Substitutions in a minibinder against a HutD family protein

The target was a HutD family protein from the Rhizobium/Agrobacterium group.

Target sequence: MQIIPKGDYHSMPWKNGGGETLEVAVHPPGASVNDFDWRVSIAKVAADGPFSIFPDIDRTLSLLDGDGLELVAETGSTNELQRGSEPFSFAADLGINGRLLNGPITDLNVMSRRGRFTHRVQRRVIDDTISIQPGAGTTMLIGNSPYIVLQPKAEIQPLDLVILTSSEITLRPLGRYAVIFIVELIPYENDSSRRKSLAKPLDDEPDLGRPLHRAMG

Starting binder sequence: MKDASDYSLDEQRELMREFFAQYPQWLRLYRRRRRAGATRSQFFNVLLQNYDFDDGPPPIRIH

In silico complex, binder last:
């Protein structure tokens, strides 16, 4: 596993002074905010305002700290993130205004480019030892509480990044419980399974058991 | 605070042309918004939420 302390993240203060973004990880390495395939960031939000638009990007937002954030979409729908809410997914090219419910918040952003990657973000509250298997792509952990990885033994601080390598890790809370976010970044596969995904004629194909297709010897 | 009215229509068009040549994903979004009824100036305001064309390379301006 690889551990990256939050002190190593790249800081990007907002020009309007309403917040700051820490770039936790980006793919490919060194990609800008205009050309990444996926991006993980932590933002401190101190003022109401619109979210930046990211064309062709899907985004999942999770509240890490603070009393809450209301998301007001250009479509008129509203969603609210409070402490304990499940991660919320939306298209990053949708216009969204954020409204603070009571004071500053900190959020976790996971973004991926459609057709290149998908992502999943899972909020877990753990009170015992668990094991996490690396997925098909990149599996990352960001704790909202301190926790201990058992092998190799390491104490992980809140907001530090753990990137799984080729083997599972086993971890437990440092205290009575820990809140951990599991982030998976999954490449979009471009093989025969993609063609099946685009053309899935289960209900269309009347048949096809063509029993006469046996090789003739 | 800048918005589309701080720019002539020709300035908006030229800035968008240059920007879309560099970032094709923004041209695709522009075309979708135009098909949905957005005016060119309304879309230029969307760009101004993300970018300050007078200040060089665009950072994330709003979370």
């Amino acid at each position: 596993m690889q551990i990256i302390p939050k002190g190593d993240y790249h800081s990007m203060p907002w020009k309007n002074g309403g917040g700051e973004t820490l770039e936790v990880a980006v793919h490919p390495p060194g990609a800008s905010v205009n050309d990444f395939d996926w991006r993980v960031s932590i933002a401190k939000v101190a003022a109401d305002g619109p979210f930046s638009i990211f064309p062709d990007i899907d985004r999942t937002l999770s509240l890490l700290d603070g009393d809450g954030l209301e998301l007001v979409a250009e479509t008129g729908s509203t969603n609210e993130l409070q402490r304990g809410s499940e991660p919320f997914s939306f298209a990053a090219d949708l216009g969204i205004n954020g409204r603070l419910l009571n004071g500053p918040i900190t959020d976790l952003n996971v973004m991926s480019r459609r057709g290149r990657f998908t992502h999943r973000v899972q909020r877990r509250v753990i009170d015992d030892t668990i094991s996490i298997q690396p997925g098909a792509g990149t599996t990352m952990l960001i704790g909202n509480s301190p926790y201990i990885v058992l092998q190799p033994k390491a104490e992980i601080q809140p907001l530090d990044l753990v990137i799984l390598t080729s083997s599972e890790i086993t971890l437990r809370p440092l205290g009575r419980y820990a809140v951990i976010f599991i982030v998976e970044l999954i490449p979009y596969e471009n093989d025969s399974s993609r063609r099946k995904s685009l053309a899935k004629p289960l209900d269309d194909e009347p048949d096809l058991g063509r029993p006469l297709h046996r090789a003739m010897g | 605070m800048k918005d589309a009215s701080d720019y002539s229509l020709d300035e908006q068009r030229e800035l968008m042309r240059e920007f879309f040549a560099q970032y094709p994903q923004w041209l695709r979004l522009y075309r979708r918004r135009r098909r949905a009824g957005a005016t060119r100036s309304q879309f230029f305001n969307v760009l101004l939420q993300n970018y300050d064309f007078d200040d060089g390379p665009p950072p994330i301006r709003i979370h």

All structures and binding outcomes here were predicted by computation, and none was checked by experiment.

Variant 1. With tyrosine in place of Asp52 and lysine in place of Asp55, the binder showed poorer predicted binding than the starting design, which remained the baseline. Both loop aspartates had lain at the edge of contact with target Lys15. Tyr52 only grazed target Asn34, Lys55 found no lasting partner, and the binder shifted, bringing its Phe19 against target Asn34 and its Val46 against target Ile53. Removing negative charge and adding positive charge near a target lysine may have been unfavorable, but the effects of the two substitutions could not be separated.

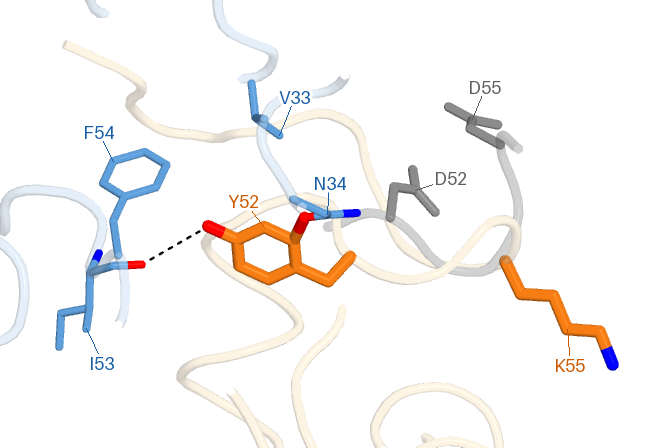
Tyrosine in place of binder Asp52 and lysine in place of Asp55, with old side chains gray, new ones orange, and target Val33, Asn34, Ile53 and Phe54 blue. Only one of the repeated predictions is pictured each time, with dashes for its possible hydrogen bonds; a bond that most other predictions lack is treated as absent in the text.

Variant 2. The model suggested that leucine in place of His63 left affinity for the target where it was. At the binder's C-terminus, histidine had rested against target Trp14, Val45 and Phe51. Leucine kept only Phe51 among these, along with the backbone hydrogen bond to target Arg59. The histidine ring therefore seemed dispensable in this setting, though the substitution was not carried forward.

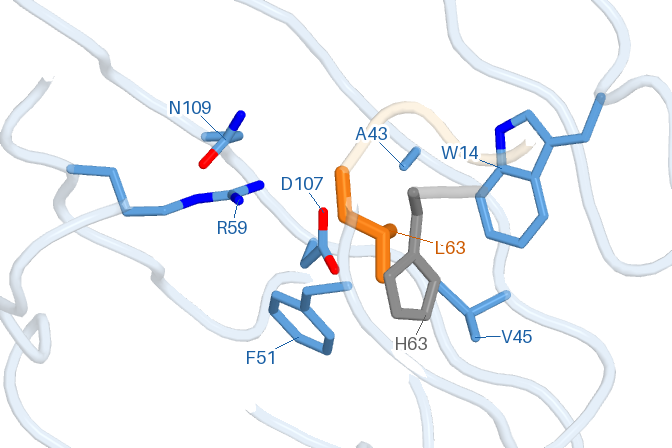
Leucine in place of binder His63, shown with target Trp14, Val45, Phe51 and Arg59.

Variant 3. With leucine in place of Asn50, in the binder's third helix, predicted affinity held steady. Asparagine had touched target Ser52 and Ile53 and hydrogen-bonded to the Ile53 backbone. Leucine, whose side chain cannot make that bond, lay against target Pro50 and Ile53, while binder Arg61 gained a hydrogen bond to the backbone of target Asp48. Gains and losses may have cancelled, and the baseline kept Asn50.

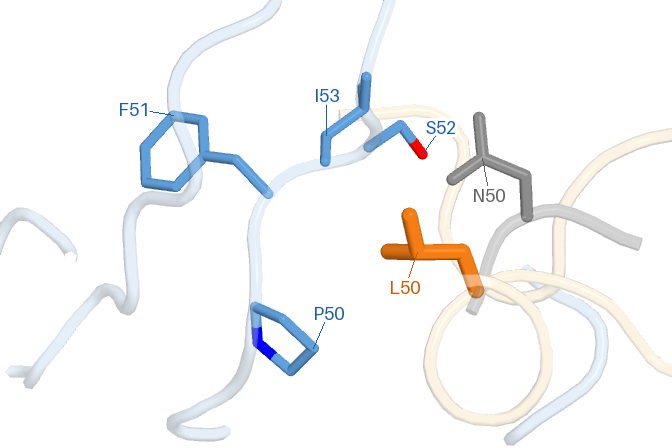
Leucine in place of binder Asn50, shown with target Pro50, Phe51, Ser52 and Ile53.

Variant 4. With tryptophan in place of Tyr51, the binder's modelled engagement with the target likely remained steady. The loop tyrosine had both leaned on target Asn34 and hydrogen-bonded to it. The bulkier tryptophan made no consistent contact, and the binder changed position. The contacts did not explain why this carried no apparent cost. Tyr51 was retained.

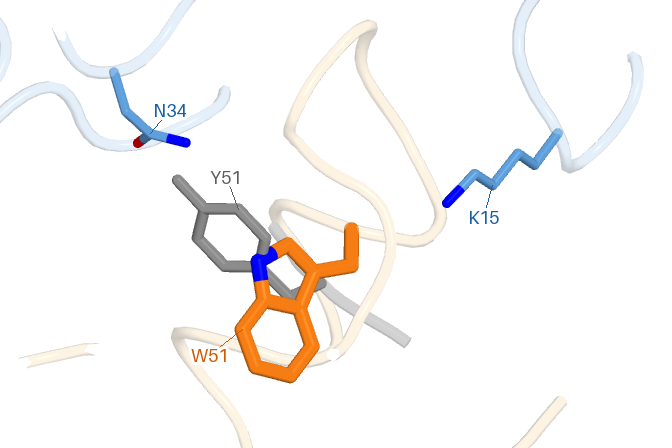
Tryptophan in place of binder Tyr51, shown with target Lys15 and Asn34.

Variant 5. The variant with lysine in place of Ile62 showed poorer predicted binding. Isoleucine, in the binder's C-terminal tail, had only brushed target Trp14 and Ser52. Lysine made a backbone hydrogen bond to target Ser52, and other contacts appeared, including a salt bridge from binder Asp52 to target Lys15. These gains did not account for the decline. One possibility was that a positive charge was ill suited to a region containing target Arg39 and Arg59. The baseline was unchanged.

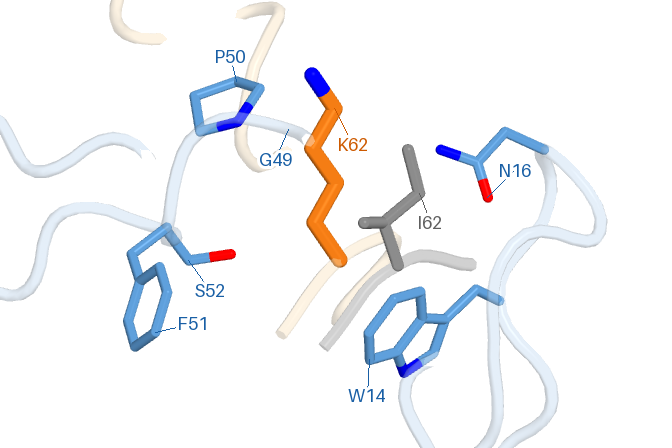
Lysine in place of binder Ile62, shown with target Trp14, Asn16, Phe51 and Ser52.

Variant 6. The model suggested that aspartate in place of Ile62 left affinity higher than before. Where isoleucine had made only glancing contact, aspartate sat against target Thr21 and formed a salt bridge with target Arg39, and its backbone hydrogen-bonded to target Trp14 and Thr21. The short acidic side chain plausibly helped draw the tail into a position where its main chain could bond to the target. This variant became the baseline.

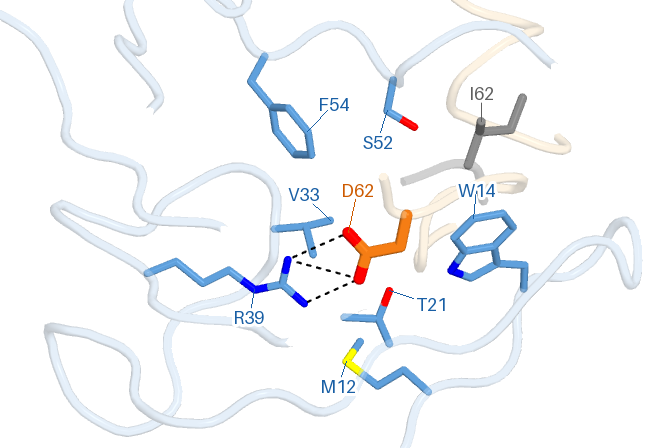
Aspartate in place of binder Ile62, shown with target Trp14, Thr21, Arg39 and Ser52.

Variant 7. With leucine in place of Ile60, predicted affinity went down. This tail isoleucine had lain against target Lys15 and Asn16 and paired with them through backbone-to-backbone hydrogen bonds. Leucine instead met target Val33 and Phe54 as the binder moved. Binder Gly56, Pro59 and Arg61 also lost their respective contacts with target Lys15, Val33 and Gly49. The new hydrophobic contacts apparently could not make up for the lost pairing, and Ile60 stayed.

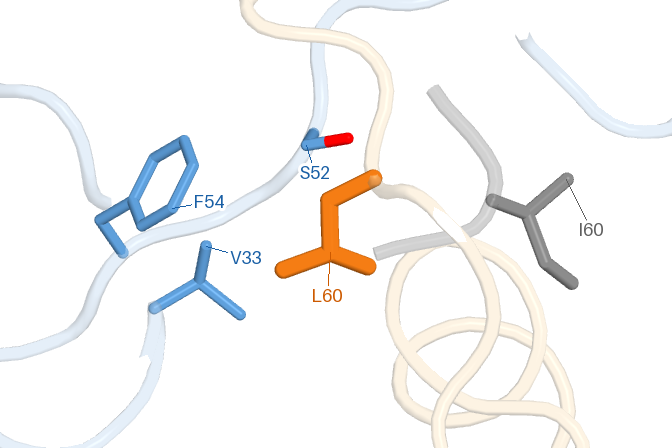
Leucine in place of binder Ile60, shown with target Val33, Ser52 and Phe54.

Variant 8. With alanine in place of Arg35, in the binder's second helix, modelled engagement likely stayed level. Neither residue made a persistent contact with the target, which probably explained why removing the long, charged side chain mattered little. The substitution was not adopted.

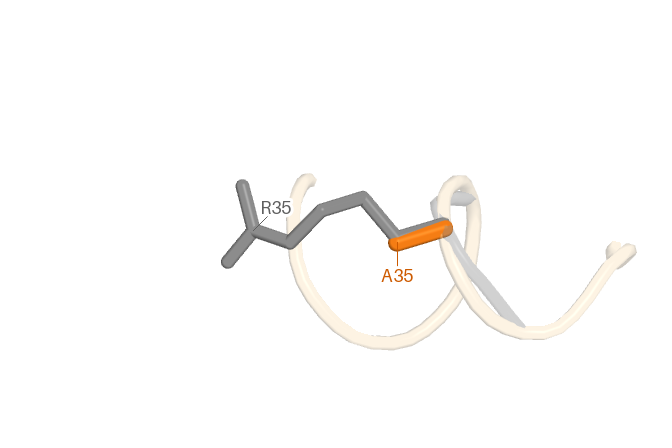
Alanine in place of binder Arg35, with no target residue near enough to be drawn.

Variant 9. The variant with proline in place of Ile60 showed poorer predicted binding. Proline touched target Val33, but the backbone pairing with target Lys15 and Asn16 was gone. The binder shifted, its Tyr51 left target Asn34, and its Gly56 lost a hydrogen bond to target Lys15. Proline has no amide hydrogen to donate and restricts the main chain, either of which could have disrupted the pairing. The baseline stood.

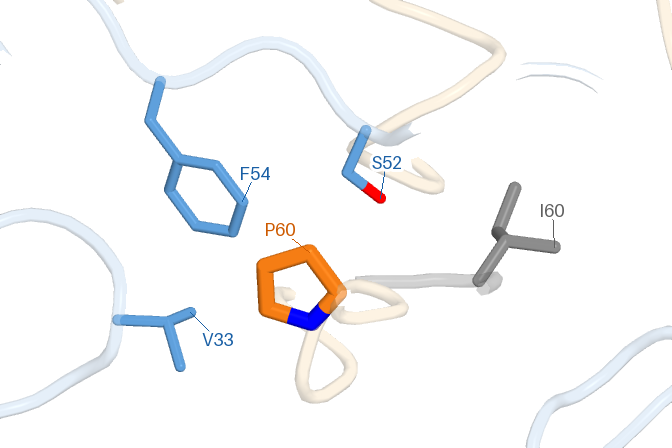
Proline in place of binder Ile60, shown with target Val33, Ser52 and Phe54.

Variant 10. The model suggested that glutamate in place of Asp62 left affinity lower than before. Glutamate preserved the salt bridge with target Arg39 and the backbone hydrogen bond to target Trp14, and touched target Thr21 and Phe54, but its backbone no longer bonded to Thr21. Binder Asn50, Gly56 and Pro59 also lost contacts. Since the charge was the same, the extra methylene group may have pushed the tail out of alignment. Asp62 was kept.

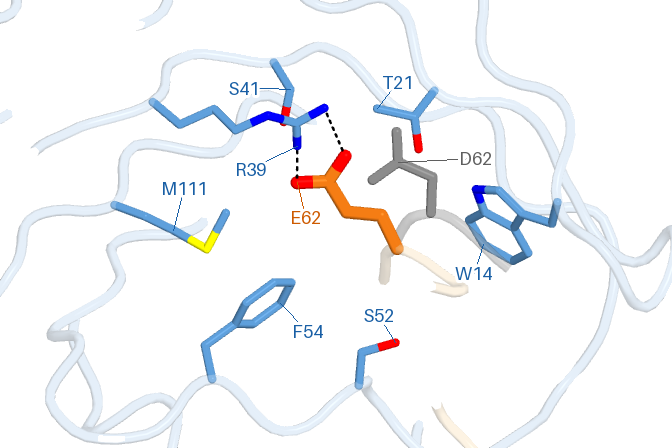
Glutamate in place of binder Asp62, shown with target Trp14, Thr21, Arg39 and Phe54.

Variant 11. With leucine in place of Ile60 and isoleucine in place of Asp62, predicted affinity fell. The binder settled differently, with its Leu60 against target Val33 and Phe54 and its Ile62 against target Ser52. Both positions lost their backbone hydrogen bonds, and the salt bridge to target Arg39 disappeared. Leucine alone had already been unfavorable on this baseline in variant 7, so no separate cost could be assigned to Ile62. Neither substitution was kept.

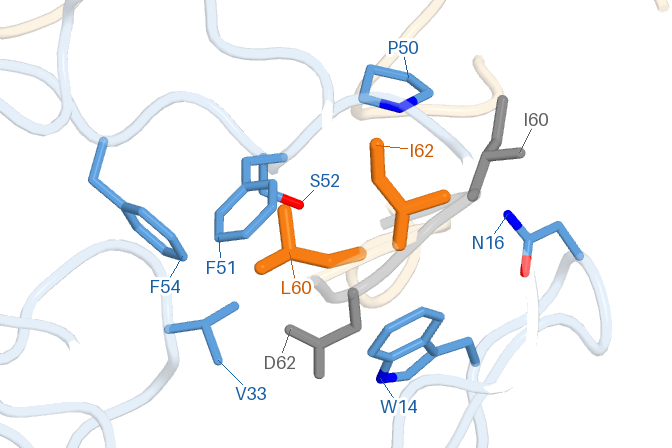
Leucine in place of binder Ile60 and isoleucine in place of Asp62, shown with target Trp14, Asn16, Val33, Ser52 and Phe54.

Variant 12. With arginine in place of Pro57 and lysine in place of Pro58, modelled engagement likely intensified by a large margin. In the loop leading into the binder's tail, Pro57 had grazed target Lys15 and Asn34, and the Pro58 backbone had hydrogen-bonded to that lysine. The new residues did little directly: Arg57 had no stable partner and Lys58 only skimmed target Lys15. Elsewhere, binder Asp52 closed on target Lys15 to form a salt bridge, and binder Tyr23 gained a hydrogen bond to target Asn34, while binder Gly56, Pro59 and Ile60 gave up some contacts. Replacing rigid prolines may have let the loop settle more favorably, although neither substitution was tested alone and the contacts did not fully explain the size of the gain. Both joined Asp62 in the new baseline.

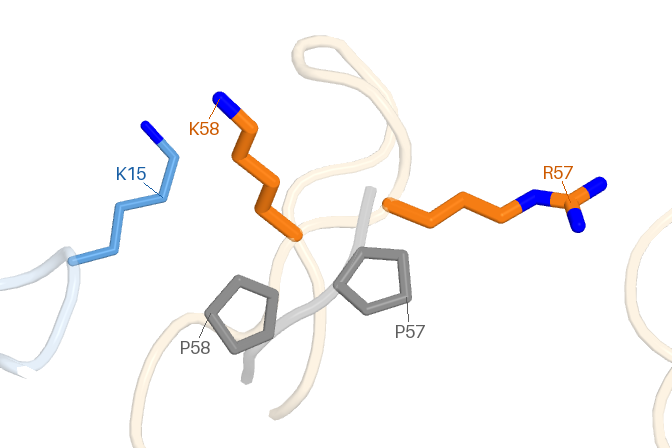
Arginine in place of binder Pro57 and lysine in place of Pro58, shown with target Lys15.

Variant 13. The variant with arginine in place of Tyr30 showed poorer predicted binding. From the binder's second helix, tyrosine had rested on Glu205 and Pro206 near the target's C-terminus. Arginine formed a salt bridge with target Asp204 instead, while binder Arg17 parted from target Leu208 and binder Arg35 from target Leu202. Acidic as this stretch was, an aromatic ring against its proline seemed to suit it better than another charge pair. Tyr30 remained.

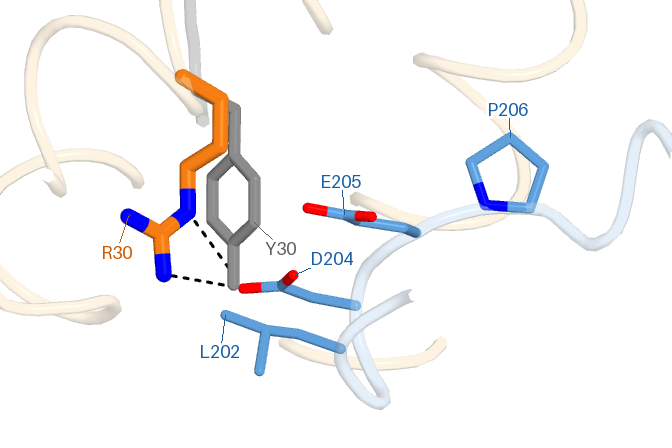
Arginine in place of binder Tyr30, shown with target Leu202, Asp204, Glu205 and Pro206.

Variant 14. The model suggested that leucine in place of Ile60, now on the baseline carrying Arg57 and Lys58, left affinity about where it was. Unlike in variant 7, leucine preserved the backbone pairing with target Lys15 and Asn16. It did lose isoleucine's close fit against Asn16, and binder Arg17, Arg35 and Asn50 shed contacts too. The comparison suggested that the pairing mattered more than the exact side chain, and that the altered loop could accommodate leucine. The baseline kept Ile60.

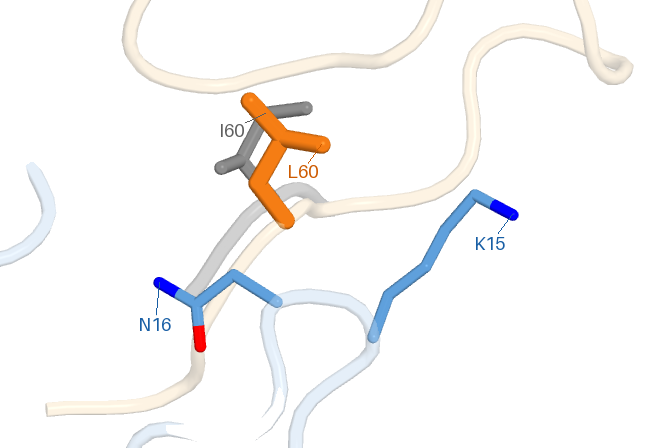
Leucine in place of binder Ile60, shown with target Lys15 and Asn16.

Variant 15. With tyrosine in place of Arg35, predicted affinity held steady. In this baseline the binder's arginine reached target Leu202, whereas tyrosine made no lasting contact. Together with the alanine of variant 8, this suggested that the position contributed little to the interface. Arg35 was left in place.

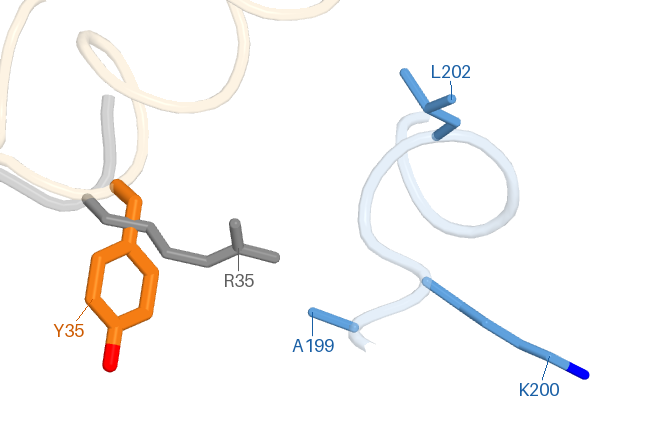
Tyrosine in place of binder Arg35, shown with target Ala199, Lys200 and Leu202.

Variant 16. With isoleucine in place of Asp62, restoring the binder's original residue, modelled engagement likely remained steady. The salt bridge with target Arg39 was lost, as were contacts made by binder Arg17, Arg35 and Arg61. However, isoleucine now nestled against target Met12, Trp14 and Thr21 and held the backbone hydrogen bonds to Trp14 and Thr21, which it had lacked in the starting design. With the tail seated this way, hydrophobic contact could apparently stand in for the charge pair. The substitution was not carried forward.

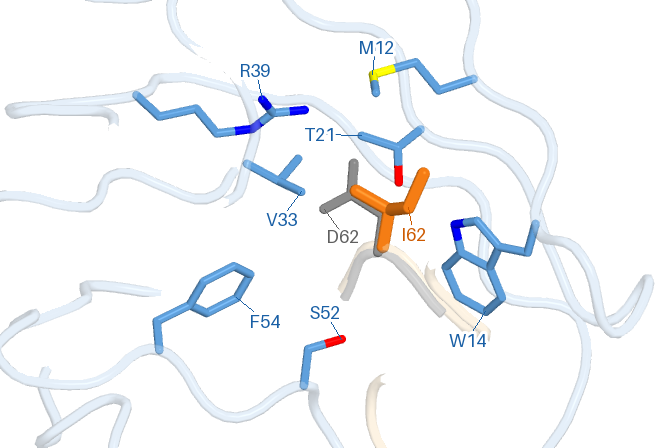
Isoleucine in place of binder Asp62, shown with target Met12, Trp14, Thr21 and Arg39.

The best design overall was variant 12, with arginine in place of Pro57, lysine in place of Pro58 and aspartate in place of Ile62. It was predicted to bind far better than the starting design, and its interface was modelled with confidence.

Final binder sequence: MKDASDYSLDEQRELMREFFAQYPQWLRLYRRRRRAGATRSQFFNVLLQNYDFDDGRKPIRDH

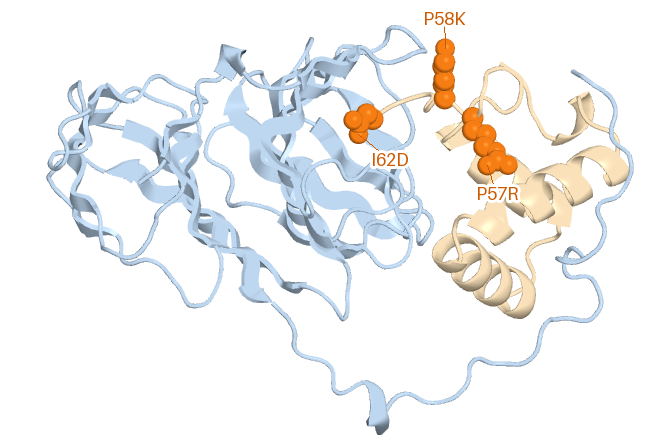
The whole final complex, with the target pale blue, the binder pale orange, and binder side chains Arg57, Lys58 and Asp62 as orange spheres.

Taken together, the predictions favored a binder whose tail bonded to the target through its backbone: position 60 to target Lys15 and Asn16, position 62 to target Trp14 and Thr21, and position 63 to target Ser52 and Arg59. Isoleucine was the most dependable residue at 60, with leucine tolerated only after the loop prolines at 57 and 58 were replaced. At 62 the predictions favored a short acid facing target Arg39, although isoleucine did about as well with the altered loop. Position 63 accepted histidine or leucine against target Phe51 in the starting design. Ahead of the tail, they favored binder Arg57 and Lys58 together over prolines, with binder Asp52 and Asp55 available to pair with target Lys15.

In the binder's second helix, the predictions preferred aromatic Tyr30 against target Glu205 and Pro206, while position 35 was permissive. Binder Trp26 and Leu29 covered the hydrophobic patch at target Ile53 and Pro55, and binder Arg28, Arg31, Arg32 and Arg34 paired with target acids, though none of these was varied. The predictions argued against proline at 60, lysine or glutamate at 62, arginine at 30, and tyrosine at 52 combined with lysine at 55. A salt bridge, whether gained or preserved, did not guarantee predicted affinity when backbone bonding or aromatic contact was lost.